Side-chain swaps in a minibinder against a DUF3227 protein

A tryptophan, the only one in the chain, sits at one end of the binding site on this DUF3227 domain-containing protein from the DPANN group. Around it lie a strand, loops and hydrophobic helical surface, and a long helix extends the site into more polar territory.

Target sequence: MELKIKIIIEILGSPKEHVEKTINGVMEELEKREIKILKKEVNKPKEVEKFFSTFADVEFECKDWDVLIDICFDFMPSVVEIIEPLELKFEGKKMEELLNDLLAKLHKNSMMMRNLHAENVQMKRELGRENG

Starting minibinder: NNLPSAQLIANAILKIAKQMYGSQEEVEELAKKGELSDKTFGKAEGDLMRKVADTLEDFAEAL

Backbone model:
Amino acid sequence: MELKIKIIIEILGSPKEHVEKTINGVMEELEKREIKILKKEVNKPKEVEKFFSTFADVEFECKDWDVLIDICFDFMPSVVEIIEPLELKFEGKKMEELLNDLLAKLHKNSMMMRNLHAENVQMKRELGRENG
Amino acid sequence: NNLPSAQLIANAILKIAKQMYGSQEEVEELAKKGELSDKTFGKAEGDLMRKVADTLEDFAEAL
Repeated sequence: MELKIKIIIEILGSPKEHVEKTINGVMEELEKREIKILKKEVNKPKEVEKFFSTFADVEFECKDWDVLIDICFDFMPSVVEIIEPLELKFEGKKMEELLNDLLAKLHKNSMMMRNLHAENVQMKRELGRENG
Repeated sequence: NNLPSAQLIANAILKIAKQMYGSQEEVEELAKKGELSDKTFGKAEGDLMRKVADTLEDFAEAL
């Protein structure tokens, strides 16, 4: 294991039972990742105005930064803390791999947004043909 | 800078993930409102790219 990490995942929603189901489902998906969970604590939802809020604290190990990147993008934790290592000695190759992985995520996001835009344009054209 | 280098990297990763998610939400909202066009899509995409570039630049300067 190369990285030891703590994350905090927050779920905000309504009603209370939905929040409980959601955080448990999120934890089930997180457990499928290439990580070794060392500690987890799922808190009971607390009422905040008209919504319920809960936090899950998870400490885990993973082999490489690409796993951490995937988790950040897929789970959007509110907090990420690197427990180990605190300092990195970067070889140029490792930094290149990290940057390329981030650029690949950015490219995928851009393609997804462009596809959404193209579908929106096509749907408007089809509705105009049918209505007009 | 008081933060260890590993933490700085993790912070940048999370910030970029949040920037990308926010851009996706913006585009989806524009589509729902009937306001998604070539112009508004281009602005949303360009704003994302500037935010990501700024985050990477800030990260590089902190090292």

All structures and binding outcomes here are computed predictions, not measurements. Each step applies one or more swaps to the reference, the best design so far. Swaps always belong to the binder, and target residues are marked as such.

Problem 1. Rate I13W + F41E for predicted binding: helps, hurts, or neutral?

Solution. It hurts badly. Ile13 nestles against target Trp65, Ile69, Cys72 and Leu102, and Phe41 against target Met113, Arg114 and His117. The variant cannot be placed with confidence. Tryptophan may crowd the first patch, while glutamate probably covers the second poorly.

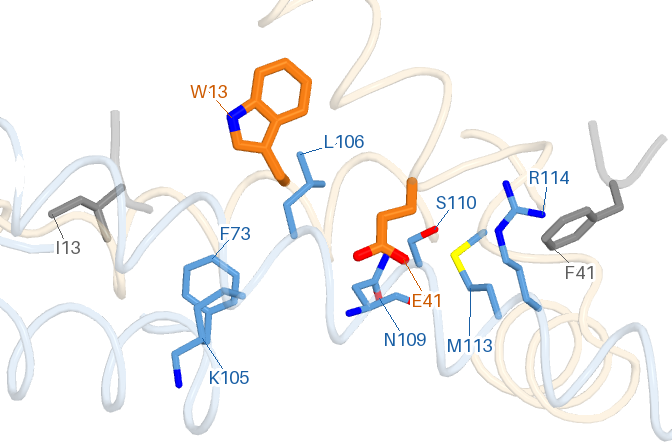
I13W + F41E overlaid near target Phe73, Leu106, Met113 and Arg114, with old side chains gray, new ones orange and target residues blue. These views use one predicted model apiece and draw its polar contacts as dashes; the text goes by what most predictions agree on, which may be fewer bonds.

Problem 2. Is predicted binding lost with L48P + V52K?

Solution. Yes, it declines steeply, leaving no reliable pose. In the binder's second helix, Leu48 grazes target Asn109 and Val52 rests on target Leu106. Proline could disrupt the helix, and lysine would bring charge to a hydrophobic contact.

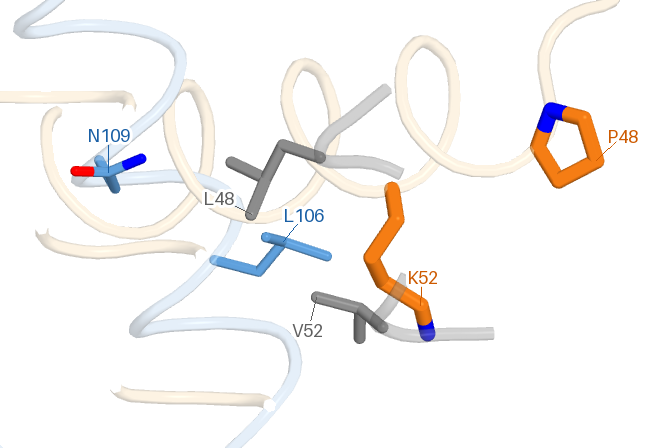
L48P + V52K overlaid beside target Leu106 and Asn109.

Problem 3. Could K18R give the binder a tighter hold on the target?

Solution. Yes, a tighter hold is predicted, and K18R enters the reference. This first-helix position leans on target Met76 before and after. Elsewhere, the backbone of binder Leu36 gains a hydrogen bond to target Asn120, but the local contacts do not explain the improvement.

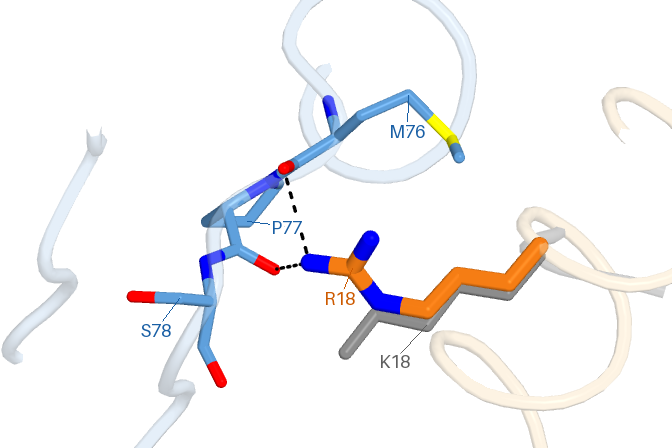
K18R beside target Met76, Pro77 and Ser78.

Problem 4. Could you say whether I13T + R18L is favourable for binding?

Solution. It is predicted to be very unfavourable, and no convincing complex emerges. Threonine offers less hydrophobic surface where Ile13 meets target Trp65, Ile69 and Cys72. Leucine lacks the reach and charge of Arg18 beside target Met76. Either swap could be responsible.

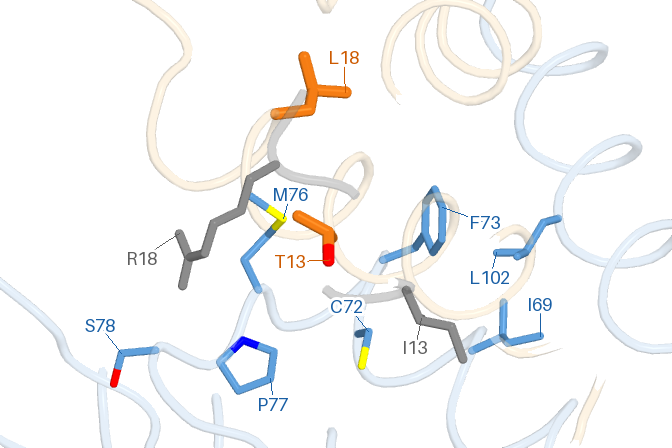
I13T + R18L overlaid near target Ile69, Cys72 and Met76.

Problem 5. Explain whether Q7V + L36Q gains or loses affinity against the reference.

Solution. It loses much of its predicted affinity, and its placement is uncertain. Gln7 hydrogen-bonds to the backbone of target Val80 and Ile82, which valine's side chain cannot do. In the binder's loop, Leu36 lies against target His117 and Asn120, where polar glutamine may pack less well.

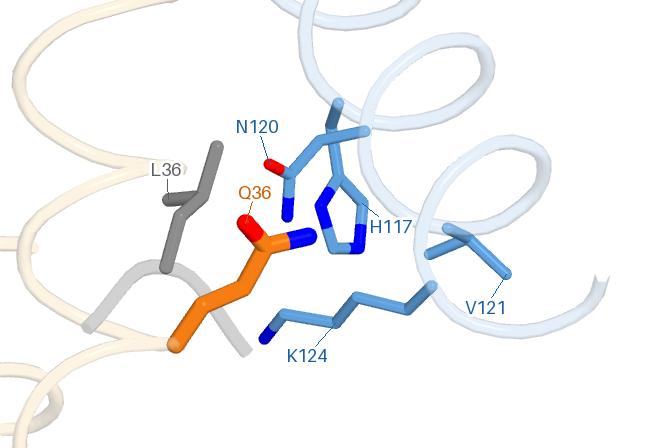
L36Q overlaid near target His117, Asn120 and Lys124.

Problem 6. Rate A31I: helps, hurts, or neutral?

Solution. It greatly hurts predicted binding, with no dependable pose. Ala31, late in the first helix, only brushes target Asn120, so its contacts explain little. Branched isoleucine may need more room than this position has.

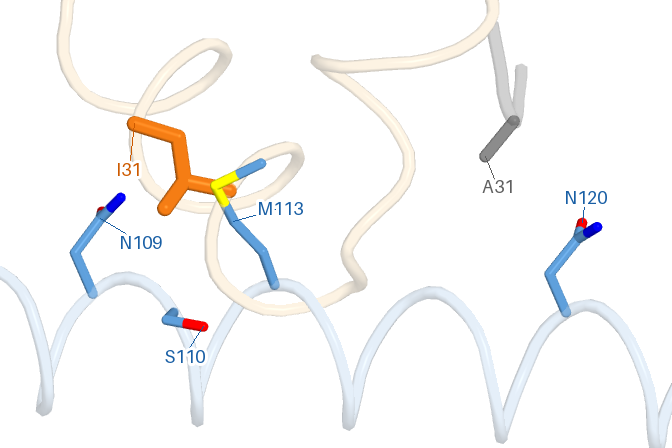
A31I overlaid with target Met113 and Asn120.

Problem 7. Is predicted binding lost with I9F + S37T?

Solution. No, it improves, and both swaps join the reference. Ile9 touches target Trp65, Phe90 and Leu98, whereas Phe9 touches target Trp65, Leu88 and Leu98. Binder Ser5 and Phe59 also settle against target Leu88, while loop position 37 remains peripheral. The aromatic ring plausibly fills this hydrophobic pocket better, though neither swap is tested alone.

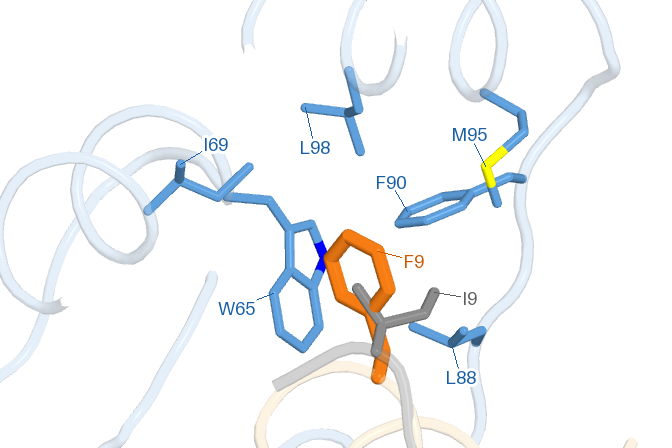
I9F among target Trp65, Leu88, Phe90 and Leu98.

Problem 8. Could G34W + L36S give the binder a tighter hold?

Solution. No, the modelled hold is far looser. Gly34 skims target Lys124, but Trp34 finds no steady partner. Ser36 gives up leucine's packing on target His117, and binder Gln24 loses its hydrogen bond and packing with target Asn109. The loop may need glycine's flexibility, leucine's bulk, or both.

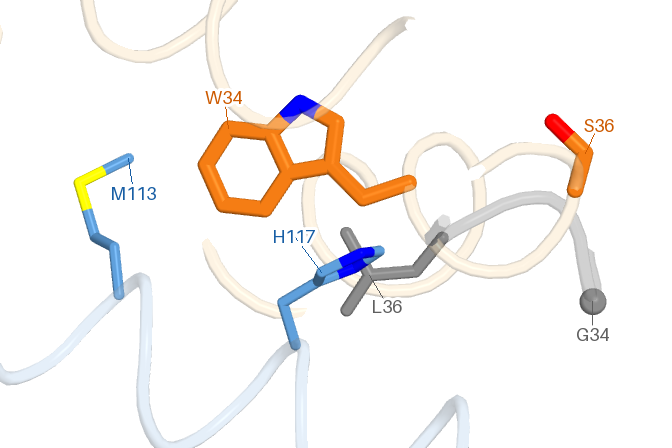
G34W + L36S with target Met113 and His117, the old binder overlaid on the new pose.

Problem 9. Would you call I13P a favourable change for binding?

Solution. No, the prediction is strongly unfavourable. Ile13 sits against target Ile69 and Cys72, and the variant has no trustworthy pose. Proline lacks the backbone hydrogen used in helical hydrogen bonds, so it probably distorts the middle of the first helix.

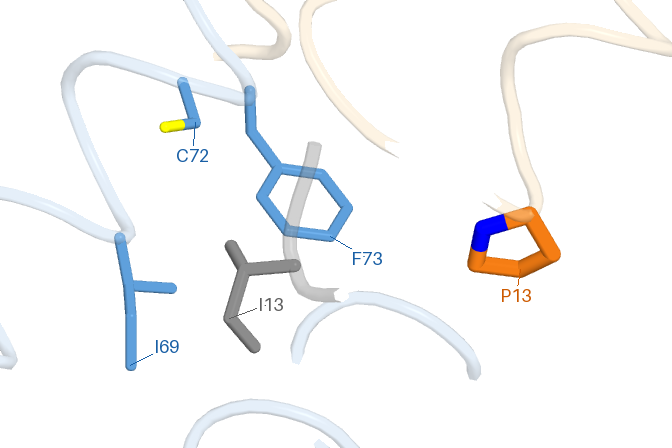
I13P overlaid beside target Ile69, Cys72 and Phe73.

Problem 10. Explain whether N11L + E28V gains or loses affinity against the reference.

Solution. It gains predicted affinity, and both swaps are carried forward. Before and after, position 11 only grazes target Val80, and position 28 target Leu116. Binder Gln7 adds packing against target Glu81. Nonpolar side chains may suit these hydrophobic margins, but the contacts do not establish why.

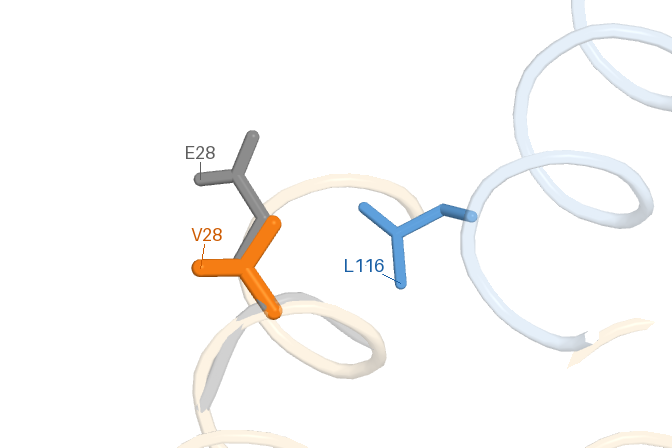
E28V beside target Leu116.

Problem 11. Rate A17P + Y21Q: helps, hurts, or neutral?

Solution. It hurts predicted binding. Pro17 keeps alanine's contact with target Phe73 and adds target Cys72. Gln21 still meets target Met76, but loses tyrosine's packing on target Phe73 and its hydrogen bond to that residue's backbone. Binder Ile13 picks up target Leu68, while Gln7 leaves target Glu81. The missing ring or helical strain from proline may outweigh the additions.

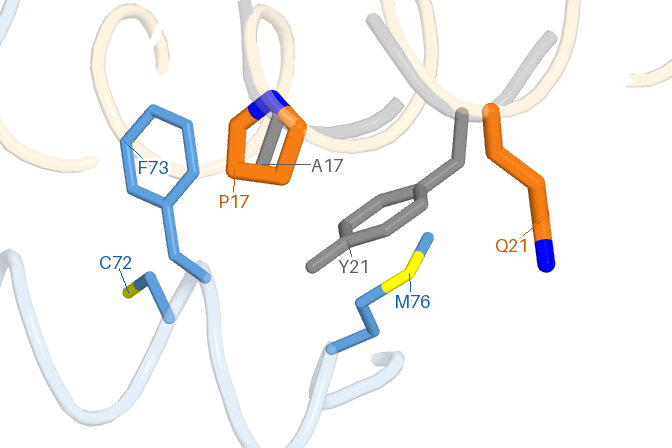
A17P + Y21Q beside target Cys72, Phe73 and Met76.

Problem 12. Is predicted binding lost with A6Y + A17F?

Solution. Yes, it falls sharply, and the docking becomes uncertain. Ala6 tucks among target Trp65, Ile82, Pro85 and Leu86, sharing a backbone hydrogen bond with the last. Ala17 faces target Phe73. A large ring at either close approach could push the helix away.

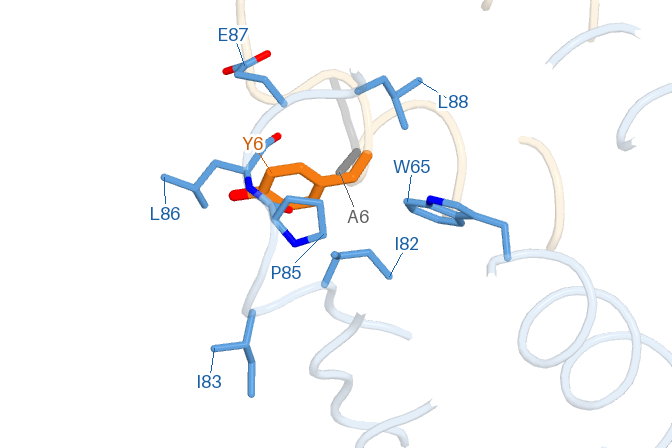
A6Y overlaid among target Trp65, Ile82, Pro85 and Leu86.

Problem 13. Could A17P + F41L give the binder a tighter hold?

Solution. No, a much looser hold is expected, with no reliable placement. Proline again replaces Ala17 opposite target Phe73, and leucine removes the ring lying across target Met113, Arg114 and His117. The milder loss in step 11, also with A17P, suggests that F41L contributes but does not prove it.

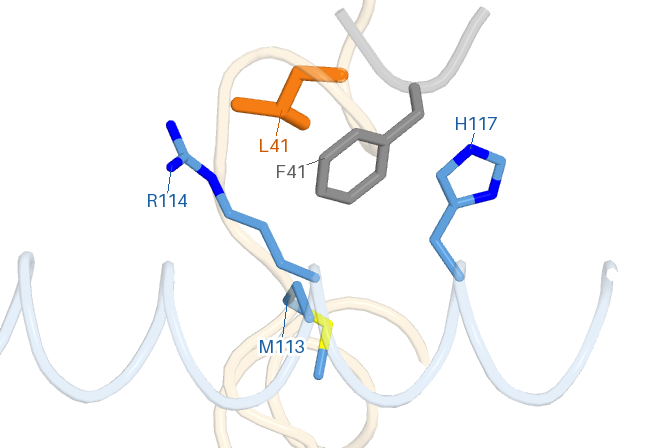
F41L overlaid against target Met113, Arg114 and His117.

Problem 14. Could you say whether G34M + L56K is favourable for binding?

Solution. It is computed to be highly unfavourable, and the pose is unresolved. Gly34 and Leu56 scarcely reach target Lys124 and Leu99, respectively, so direct contacts explain little. Restricting the loop or adding charge to the second helix might disturb the binder's own fold.

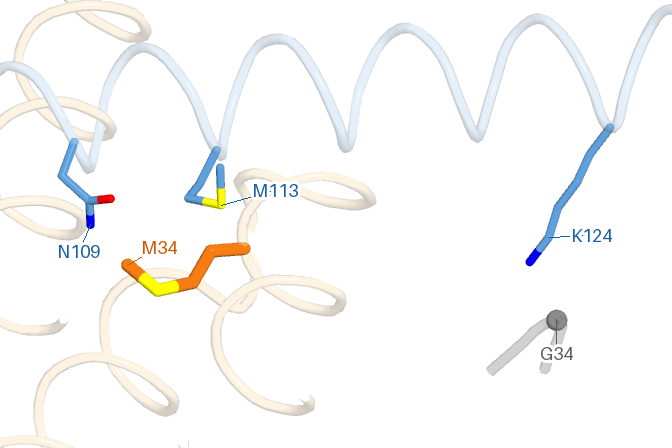
G34M overlaid with target Asn109, Met113 and Lys124.

Problem 15. Explain whether F41D gains or loses affinity against the reference.

Solution. It loses a great deal of predicted affinity. Phe41 spans target Met113, Arg114 and His117, whereas Asp41 makes no lasting contact. The binder shifts, and distant Ser5 loses packing on target Glu87 and Leu88, plus a hydrogen bond to the former. This lone swap suggests that the patch needs broad nonpolar cover despite its positive charge.

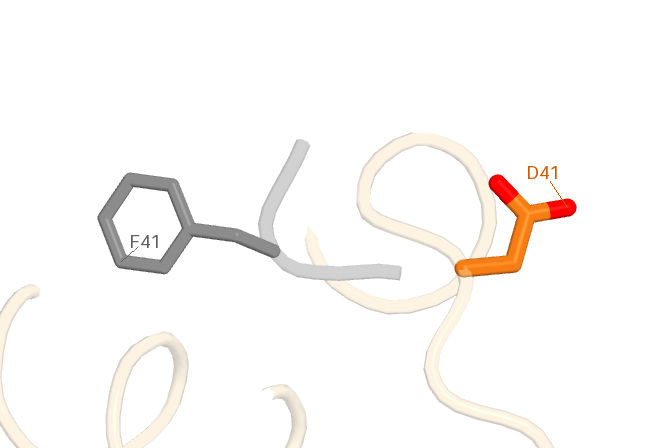
F41D, with the old binder overlaid on the new pose and no target residue near enough to draw.

Problem 16. Rate A10R + R18I: helps, hurts, or neutral?

Solution. It severely hurts predicted binding, yielding no convincing complex. Ala10 fits against target Val80 and Ile82, probably too snugly for arginine. In the current reference, Arg18 lies on target Met76 and hydrogen-bonds to the backbone of target Pro77 and Ser78, bonds that isoleucine's side chain cannot supply.

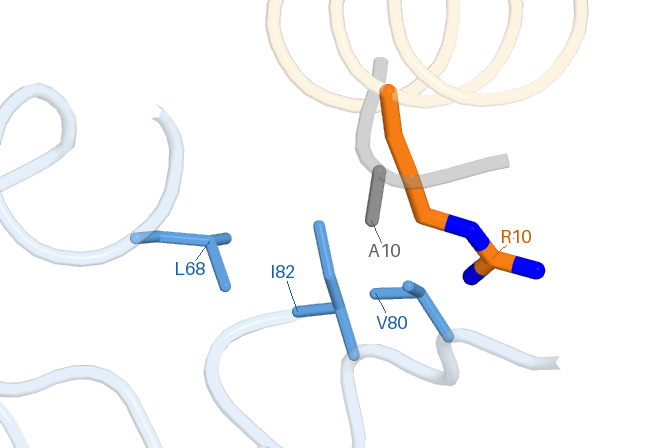
A10R near target Leu68, Val80 and Ile82.

Problem 17. Is predicted binding lost with I16K?

Solution. Yes, it declines greatly, and the binder cannot be confidently positioned. Ile16 makes only glancing contact with target Phe73 and Leu106, too little to explain the drop. Partly burying a charge beside these hydrophobic residues may be the cost.

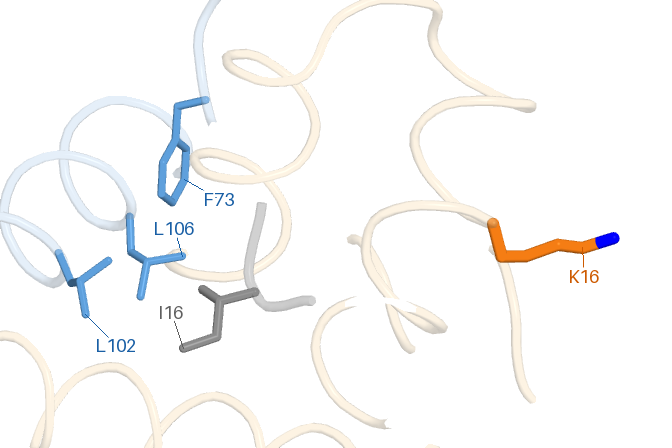
I16K overlaid near target Phe73, Leu102 and Leu106.

The best design overall is that of step 10, carrying I9F + N11L + K18R + E28V + S37T. Its predicted binding ranks far above the start, and its interface is modelled with confidence.

Final sequence: NNLPSAQLFALAILKIARQMYGSQEEVVELAKKGELTDKTFGKAEGDLMRKVADTLEDFAEAL

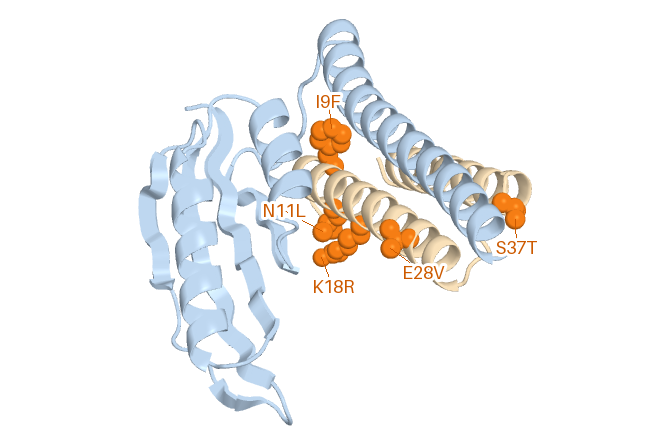
The final complex, with the target pale blue, the binder pale orange and side chains that differ from the start as orange spheres.

The predictions favour a first helix that matches the target's hydrophobic surface in size: Phe9 beside target Trp65, Ile13 on target Ile69 and Cys72, and small alanines at 6, 10 and 17. Around them, Ser5, Gln7, Arg18 and Tyr21 hydrogen-bond to the target's backbone, while nonpolar residues at 11 and 28 do well together. Along the target's long helix, the favoured design keeps aromatic Phe41 and a loop with Gly34 and Leu36. Many of these preferences rest on paired swaps, and the most direct evidence supports Ile13, Ile16, Arg18, Ala31 and Phe41. The predictions argue against proline within the helices, extra bulk at 6, 10, 17 or 31, and charge at hydrophobic positions 16, 41, 52 and 56.